Designing a minibinder against a bacterial short-chain dehydrogenase/reductase

A lone phenylalanine supplies the only aromatic ring in an alanine-rich site on the target, a bacterial short-chain dehydrogenase/reductase. All structures and outcomes here come from computer prediction, with nothing measured in an experiment.

Target sequence: MNDTPVWFITGSSAGLGFELAKSVLERGWRAVVTARQPERLKALIAEHEARALALRVDVTDISTIRTAVAGAIAAFGRIDVLVNNAGYSYLAAIEEGDDEGVRKQFETNLFGLINVTKEVLPGMRARRKGHVVNISSLGGLVAFAATGYYHATKFAVEAISESLSYEVAPLGVKVTIVEPGAFRTNWAGSSMVESPIRIEDYDDTAGKRRQSTKASSGNQPGDPSRAAAAIIKAVEAEVPPLRLLLGAPALDIAHKRLEALKANFDAWKDVTLSADFPDSRKD

Starting minibinder, 68 residues: GKEELLADAQEALRRLQEARKNGQIPEVIDFAEANLKRAFRAYLGAGEDAEFSEEEIAEYLAEVDAQQ

The predicted pose of the binder on its target:
């Protein structure tokens, strides 16, 4: 039997998940590739029948997760790398968010990720070896108009992932948070959902962002194949990073965000410091 | 070598048998069965067209194992 790494990847039928699964398999490694509609994975696994297993996973349905993880263990004996990639974008000003659409964002992007992680992690912990790779976004570090609910889910992924990293580090399990900027992918329309609600007063902010986001489709600077290579490089590193930011525009935006945040805290420093009991500051 | 190929076939059989015992879904059973057939053909040096049933493979490997 091949003794190469075993990758378990959610959301493998399109975009970054597809390119990452393809890159893993092309390296001669083993993969469980998953999607809500696993028939869409047939072309991906066709040339890799001995090393690729396509399974159905809906990250909002725990029974599909349990079945797929049990199947992965049965087929390959272990899961070495978990990639939580299933997720989608949602376009709405905050006031334009329909309740069902907003809750579905959280169910997939946050709770779905937690569901899969909780099913895979016990095996990794028992072996004292594993790597959890959570696909967040630049939008998990910075927020923009029209994508605020999406940012909320990705900010939550950042928080959960960082907390997990401290807990599992002494157990031999690594965590990497991947933060892609804008990447050119072959998304089906299901990767970006718009609220049916429009409020005219937001046309000049959220409305413009909804239009510019759609207009930039196909012209994004990021190459998903190069993103996949970068993720694999991080996973193979002797000391993997906690955070892997991807894309030159994303790096620029992240740096500006850090500068702005520091400037905000510095400007209000005296007010911030005035909130402590006076005796505490002597220490 | 041939010892490595035998070990691969034995492991593939164990995985298939365990998958059936645990009631795994058809996709997992089919994957494990295909891998067993590949491993067994490689061990025997048989062509890609050689057909063996799961039962024939299990009987063969059990006989080989009993000689060890």
């Amino acid at each position: 039997m091949n003794d190469t790494p075993v990758w378990f990847i959610t959301g493998s039928s399109a975009g970054l998940g597809f390119e990452l699964a393809k890159s893993v398999l092309e390296r001669g490694w083993r993969a469980v590739v998953t999607a809500r509609q696993p028939e869409r994975l047939k072309a991906l696994i066709a040339e890799h029948e001995a090393r690729a297993l396509a399974l159905r996973v809906d990250v909002t349905d725990i029974s599909t997760i349990r079945t797929a993880v049990a199947g992965a263990i049965a087929a390959f004996g272990r899961i070495d790398v978990l990639v939580n990639n299933a997720g989608y974008s949602y376009l709405a000003a905050i006031e334009e968010g329909d309740d069902e659409g907003v809750r579905k964002q959280f169910e997939t992007n946050l709770f779905g990720l937690i569901n899969v992680t909780k099913e895979v992690l016990p095996g990794m912990r028992a072996r004292r070896k594993g790597h959890v790779v959570n696909i967040s976004s630049l939008g998990g570090l910075v927020a923009f108009a029209a994508t605020g609910y999406y940012h909320a889910t990705k900010f939550a992924v950042e928080a959960i992932s960082e907390s997990l990293s401290y807990e599992v580090a002494p157990l031999g399990v690594k965590v990497t948070i991947v933060e892609p900027g804008a990447f050119r992918t072959n998304w089906a329309g299901s990767s970006m959902v718009e609220s049916p609600i429009r409020i005219e007063d937001y046309d000049d902010t959220a409305g413009k962002r909804r239009q510019s986001t759609k207009a930039s489709s196909g012209n994004q600077p990021g190459d998903p194949s190069r993103a996949a290579a970068a993720i694999i490089k991080a996973v193979e590193a002797e000391v993997p990073p906690l955070r892997l930011l991807l894309g030159a525009p994303a790096l620029d935006i992240a740096h500006k965000r850090l500068e702005a945040l520091k400037a905000n805290f510095d400007a209000w420093k005296d007010v911030t410091l005035s909130a402590d009991f006076p005796d505490s500051r002597k220490d | 070598g041939k010892e490595e190929l035998l070990a691969d076939a034995q492991e593939a059989l164990r995985r298939l048998q365990e998958a059936r015992k645990n009631g795994q879904i058809p996709e997992v059973i089919d994957f494990a069965e295909a891998n067993l057939k590949r491993a067994f053909r490689a061990y025997l040096g048989a062509g890609e067209d050689a057909e063996f049933s799961e039962e024939e493979i299990a009987e063969y490997l059990a006989e080989v194992d009993a000689q060890q």

That phenylalanine, target F76, belongs to a helix with T67, G71, A74 and A75. Alongside are a strand carrying A52 to L55, a loop with E49 and A50, and the target's first residue, M1. Each candidate is made from the best design so far and compared with it.

Problem: What do R15Y in the binder's first helix and E27N in its second do together?

Solution: They are predicted to destabilize the complex greatly. Binder R15 only grazes target I73 to G77, and binder E27 brushes target L53 to L55, yet the candidate has no reliable placement. Such light contacts do not explain the loss, and neither mutation can be singled out.

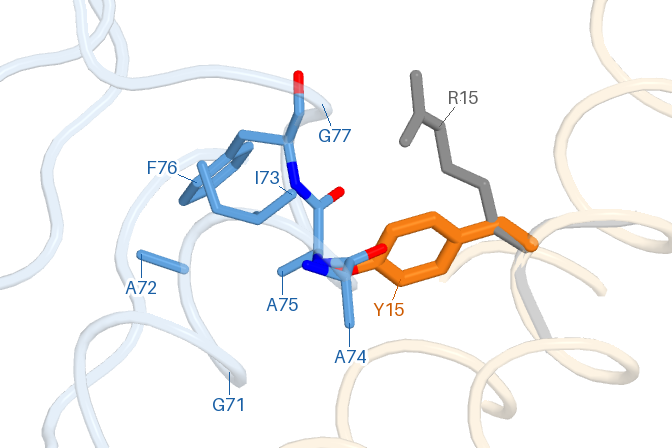
R15Y, laid onto the earlier pose near target G71 to G77, with the old side chain gray, the new one orange and target residues blue. Only one of the repeated predictions is pictured each time, with dashes for its possible hydrogen bonds; the text follows the consensus of the predictions, so the two can differ.

Problem: How does the binder fare with R15L in helix 1 and R38Y in helix 2?

Solution: Strong destabilization is predicted, and the binding position becomes uncertain. Binder R38 rests against target E49 and A50 and forms a salt bridge with E49. Neutral tyrosine cannot keep that charge pairing, which may account for some of the loss, though R15L could also contribute.

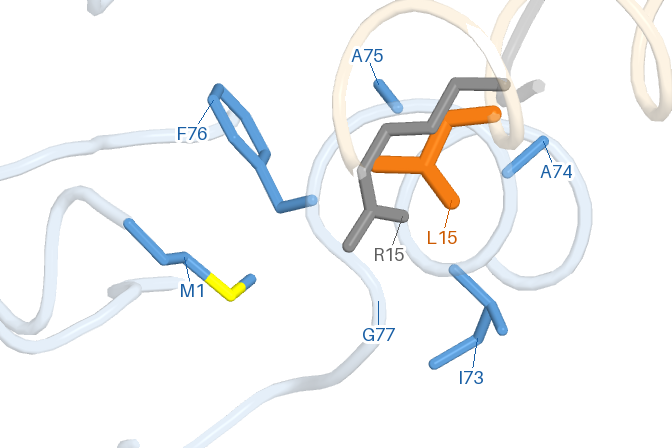
R15L beside target M1 and I73 to G77.

Problem: What follows from E11D in the binder's first helix with Q24R in the loop after it?

Solution: The pair is predicted to destabilize the complex. Binder E11 lies against target M1 and binder Q24 against target A74; afterwards, no dependable arrangement emerges. The shorter aspartate may fall short of M1, or arginine may fit poorly beside a small nonpolar residue.

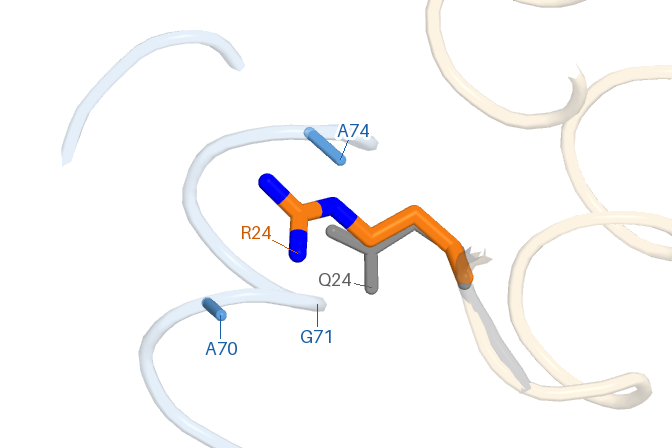
Q24R with target A70, G71 and A74.

Problem: What does F31R, in the binder's second helix, do alone?

Solution: It is predicted to destabilize the complex severely. Binder F31 nestles among target A50, L53, A75 and F76, whereas the arginine candidate cannot be placed with confidence. This nonpolar patch probably suits a phenyl ring and offers little to compensate a buried charge.

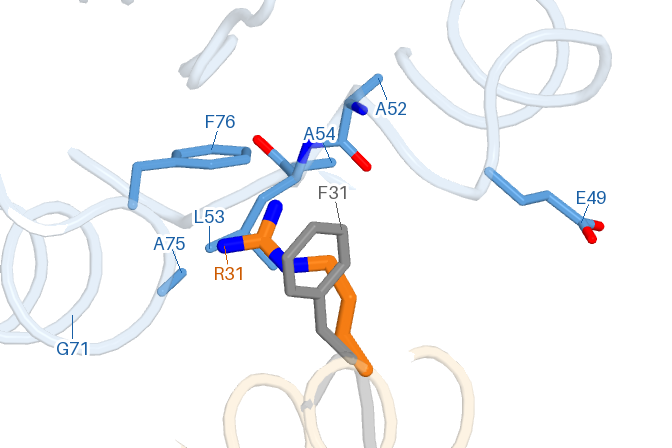
F31R, overlaid on the earlier pose, among target A52, L53, A75 and F76.

Problem: What is the effect of R38N, farther along the same helix?

Solution: The prediction is a less stable complex. Binder R38 touches target A50 and pairs with E49, while asparagine keeps no lasting contact. Being shorter and uncharged, it likely lacks both the reach and the attraction needed to engage that glutamate.

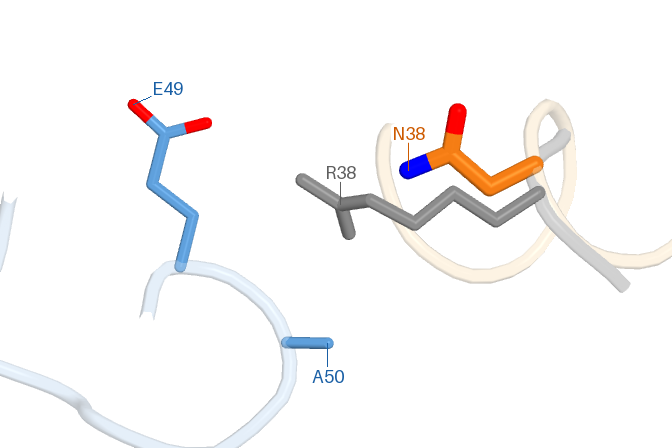
R38N next to target E49 and A50.

Problem: How does the complex respond to A12W in the binder's first helix?

Solution: This mutation is predicted to stabilize it greatly. Binder A12 has no consistent target contact, but tryptophan reaches target M1, plausibly giving the flexible methionine a broad surface to lie on. Binder R15 also gains a hydrogen bond to the backbone of target A75, while coming near the like-charged target R30. The benefit may therefore extend beyond the new ring. A12W is carried forward.

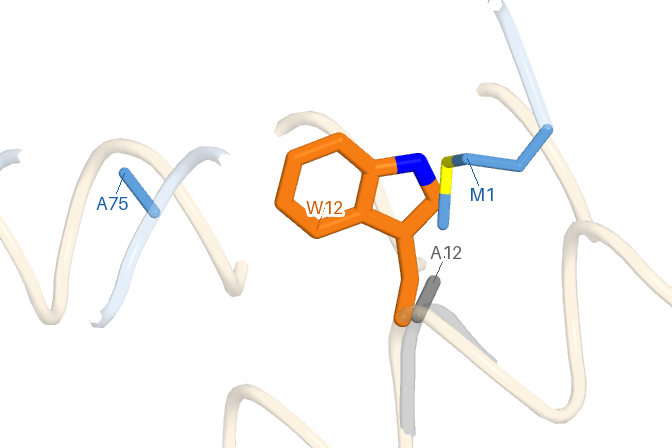
A12W with target M1 and A75.

Problem: What happens with R15I, a helical turn from binder W12?

Solution: A large destabilization is predicted. Binder R15 now leans on target F76 and hydrogen bonds to the backbone of A75; with isoleucine, no trustworthy pose appears. Losing arginine's reach and hydrogen bond seems to outweigh any relief of repulsion from target R30.

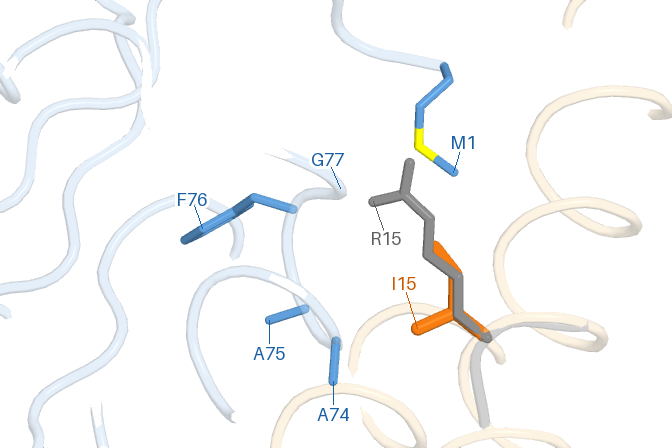
R15I, set onto the earlier pose, near target M1 and A74 to G77.

Problem: What comes of combining E27V and A32I in the binder's second helix?

Solution: Together they are predicted to stabilize the complex. Binder E27 lies against target L55 at this stage, and valine only skims that strand. Binder A32 has no regular partner, whereas isoleucine meets target A74 and A75. Added nonpolar packing is a plausible cause, but neither mutation is tested alone. Both join A12W in the best design so far.

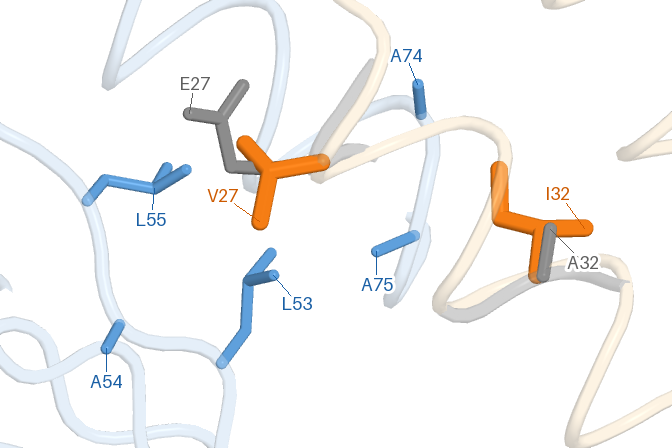
E27V and A32I with target L53 to L55, A74 and A75.

Problem: How does this design fare with E11D in helix 1 and F31R in helix 2?

Solution: The candidate is predicted to destabilize the complex sharply, and its placement is unresolved. Beforehand, binder E11 touches target M1, and binder F31 sits among target A50, A52, L53, A75 and F76. The earlier result for F31R suggests that it could suffice for the loss, leaving the share of E11D unknown.

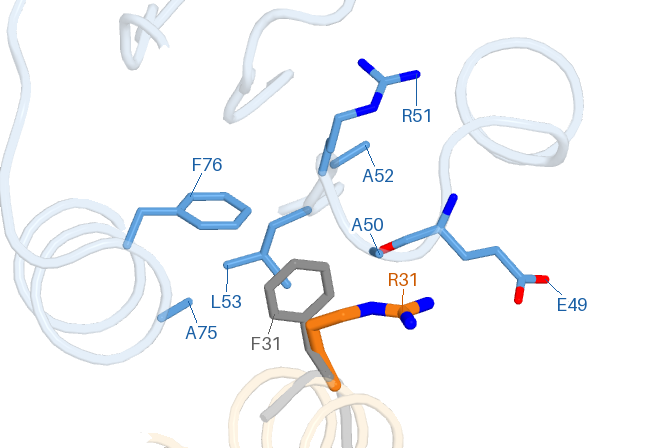
F31R amid target E49 to L53, A75 and F76.

Problem: What do W12L and F31P, in the binder's first and second helices, bring about?

Solution: The modelled complex is far less stable, with no convincing pose. The mutations remove the rings that meet target M1 and the patch around target L53 and F76. Proline also lacks the backbone hydrogen used in helical bonding and may distort helix 2, though these effects cannot be separated.

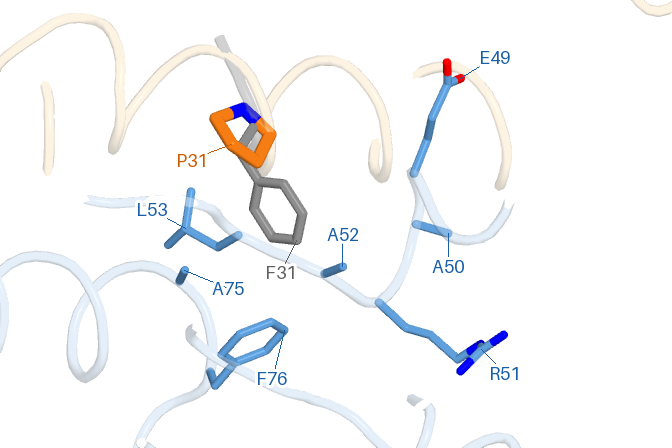
F31P, superposed on the earlier pose, beside target E49 to L53, A75 and F76.

Problem: What about D8P in the binder's first helix with R38H in its second?

Solution: These are predicted to destabilize the complex heavily. Binder D8 touches target M1 and hydrogen bonds to its backbone, while binder R38 pairs with target E49. The candidate has no well-defined position. Proline may disturb the helix and forfeit the hydrogen bond, and mostly neutral histidine is an unlikely substitute in a salt bridge.

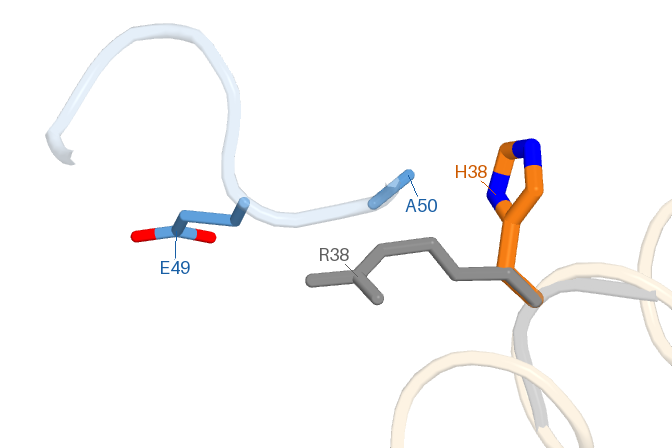
R38H, placed on the earlier pose, by target E49 and A50.

Problem: What changes with N35G in the binder's second helix?

Solution: Glycine is predicted to destabilize the complex. Binder N35 contacts target A50 and hydrogen bonds to its backbone, while glycine holds no steady contact. Binder R15 also trades target F76 for M1, and binder F31 loses target A52, suggesting that the asparagine helps seat the wider interface.

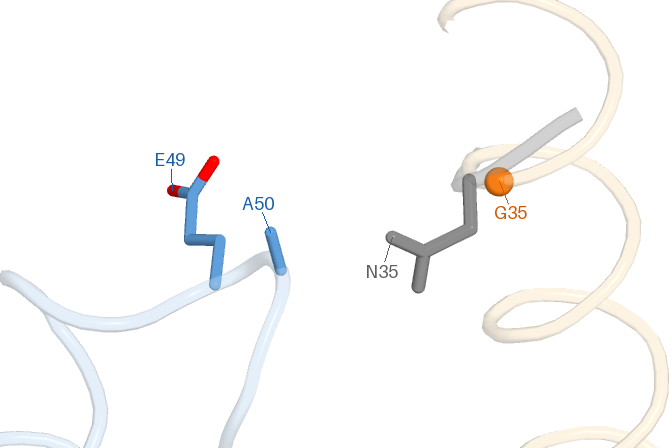
N35G near target E49 and A50.

Problem: How does F31L in that helix turn out?

Solution: It is predicted to destabilize the complex greatly. The contacts of binder F31, spanning target A50, A52, L53, A75 and F76, give way to an uncertain pose. Leucine is nonpolar too, so the patch appears to need the size or flat shape of phenylalanine as well.

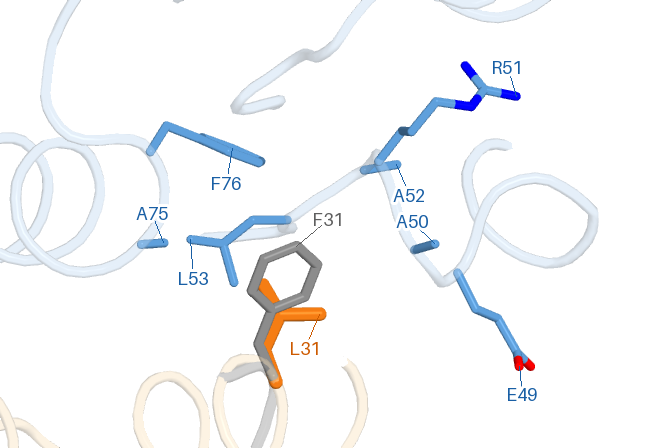
F31L, laid over the earlier pose, with target E49 to L53, A75 and F76.

Problem: What results from the neighbouring mutations F31W and I32M in the binder's second helix?

Solution: Major destabilization is predicted. Tryptophan keeps the partners of binder F31 and adds hydrogen bonds to the backbone of target E49 and A52, and binder N35 gains one to the backbone of E49. However, methionine retains only target A74, losing the contact of binder I32 with A75. Binder R15 leaves target F76 and R30, and binder R38 loses target A50. The larger ring may shift the binder at a cost that the new bonds cannot repay, but I32M may share responsibility.

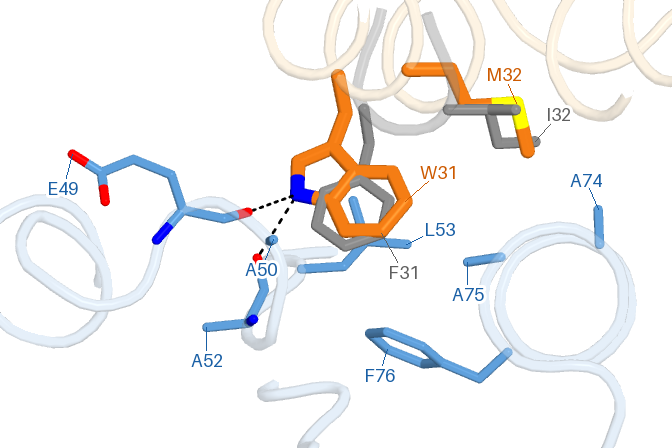
F31W and I32M among target E49, A50, A52, L53 and A74 to F76.

The best design overall carries A12W, E27V and A32I. It is predicted to form a far more stable complex than the starting design, with a confidently modelled interface.

Final sequence: GKEELLADAQEWLRRLQEARKNGQIPVVIDFIEANLKRAFRAYLGAGEDAEFSEEEIAEYLAEVDAQQ

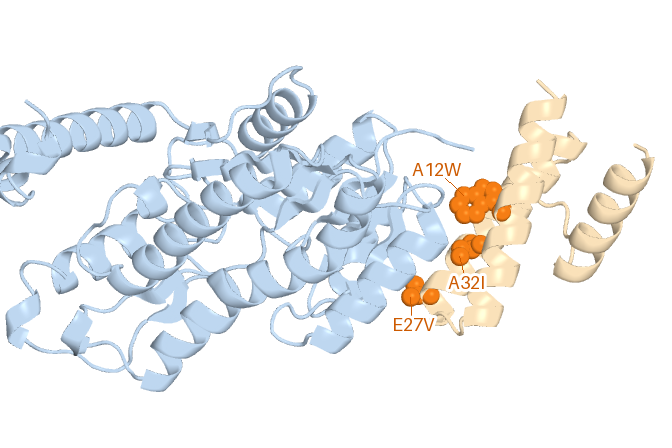
The whole final complex, with the target pale blue, the binder pale orange and the side chains from A12W, E27V and A32I as orange spheres.

The predictions favor phenylalanine at binder position 31, set against target A50, A52, L53, A75 and F76. They favor tryptophan at 12, joining binder D8 and E11 around target M1. Valine at 27 and isoleucine at 32 are favored as a pair, with I32 covering the target helix alongside binder Q24, I25 and V28.

Around this packing, the preferred polar residues are arginine at 15 for the backbone of target A75, asparagine at 35 for the backbone of target A50, and arginine at 38 for the charge of target E49. The predictions argue against shortening those side chains or putting arginine or leucine at 31. Tryptophan at 31 and prolines in the contacting helices also look best avoided, although that evidence comes only from paired mutations.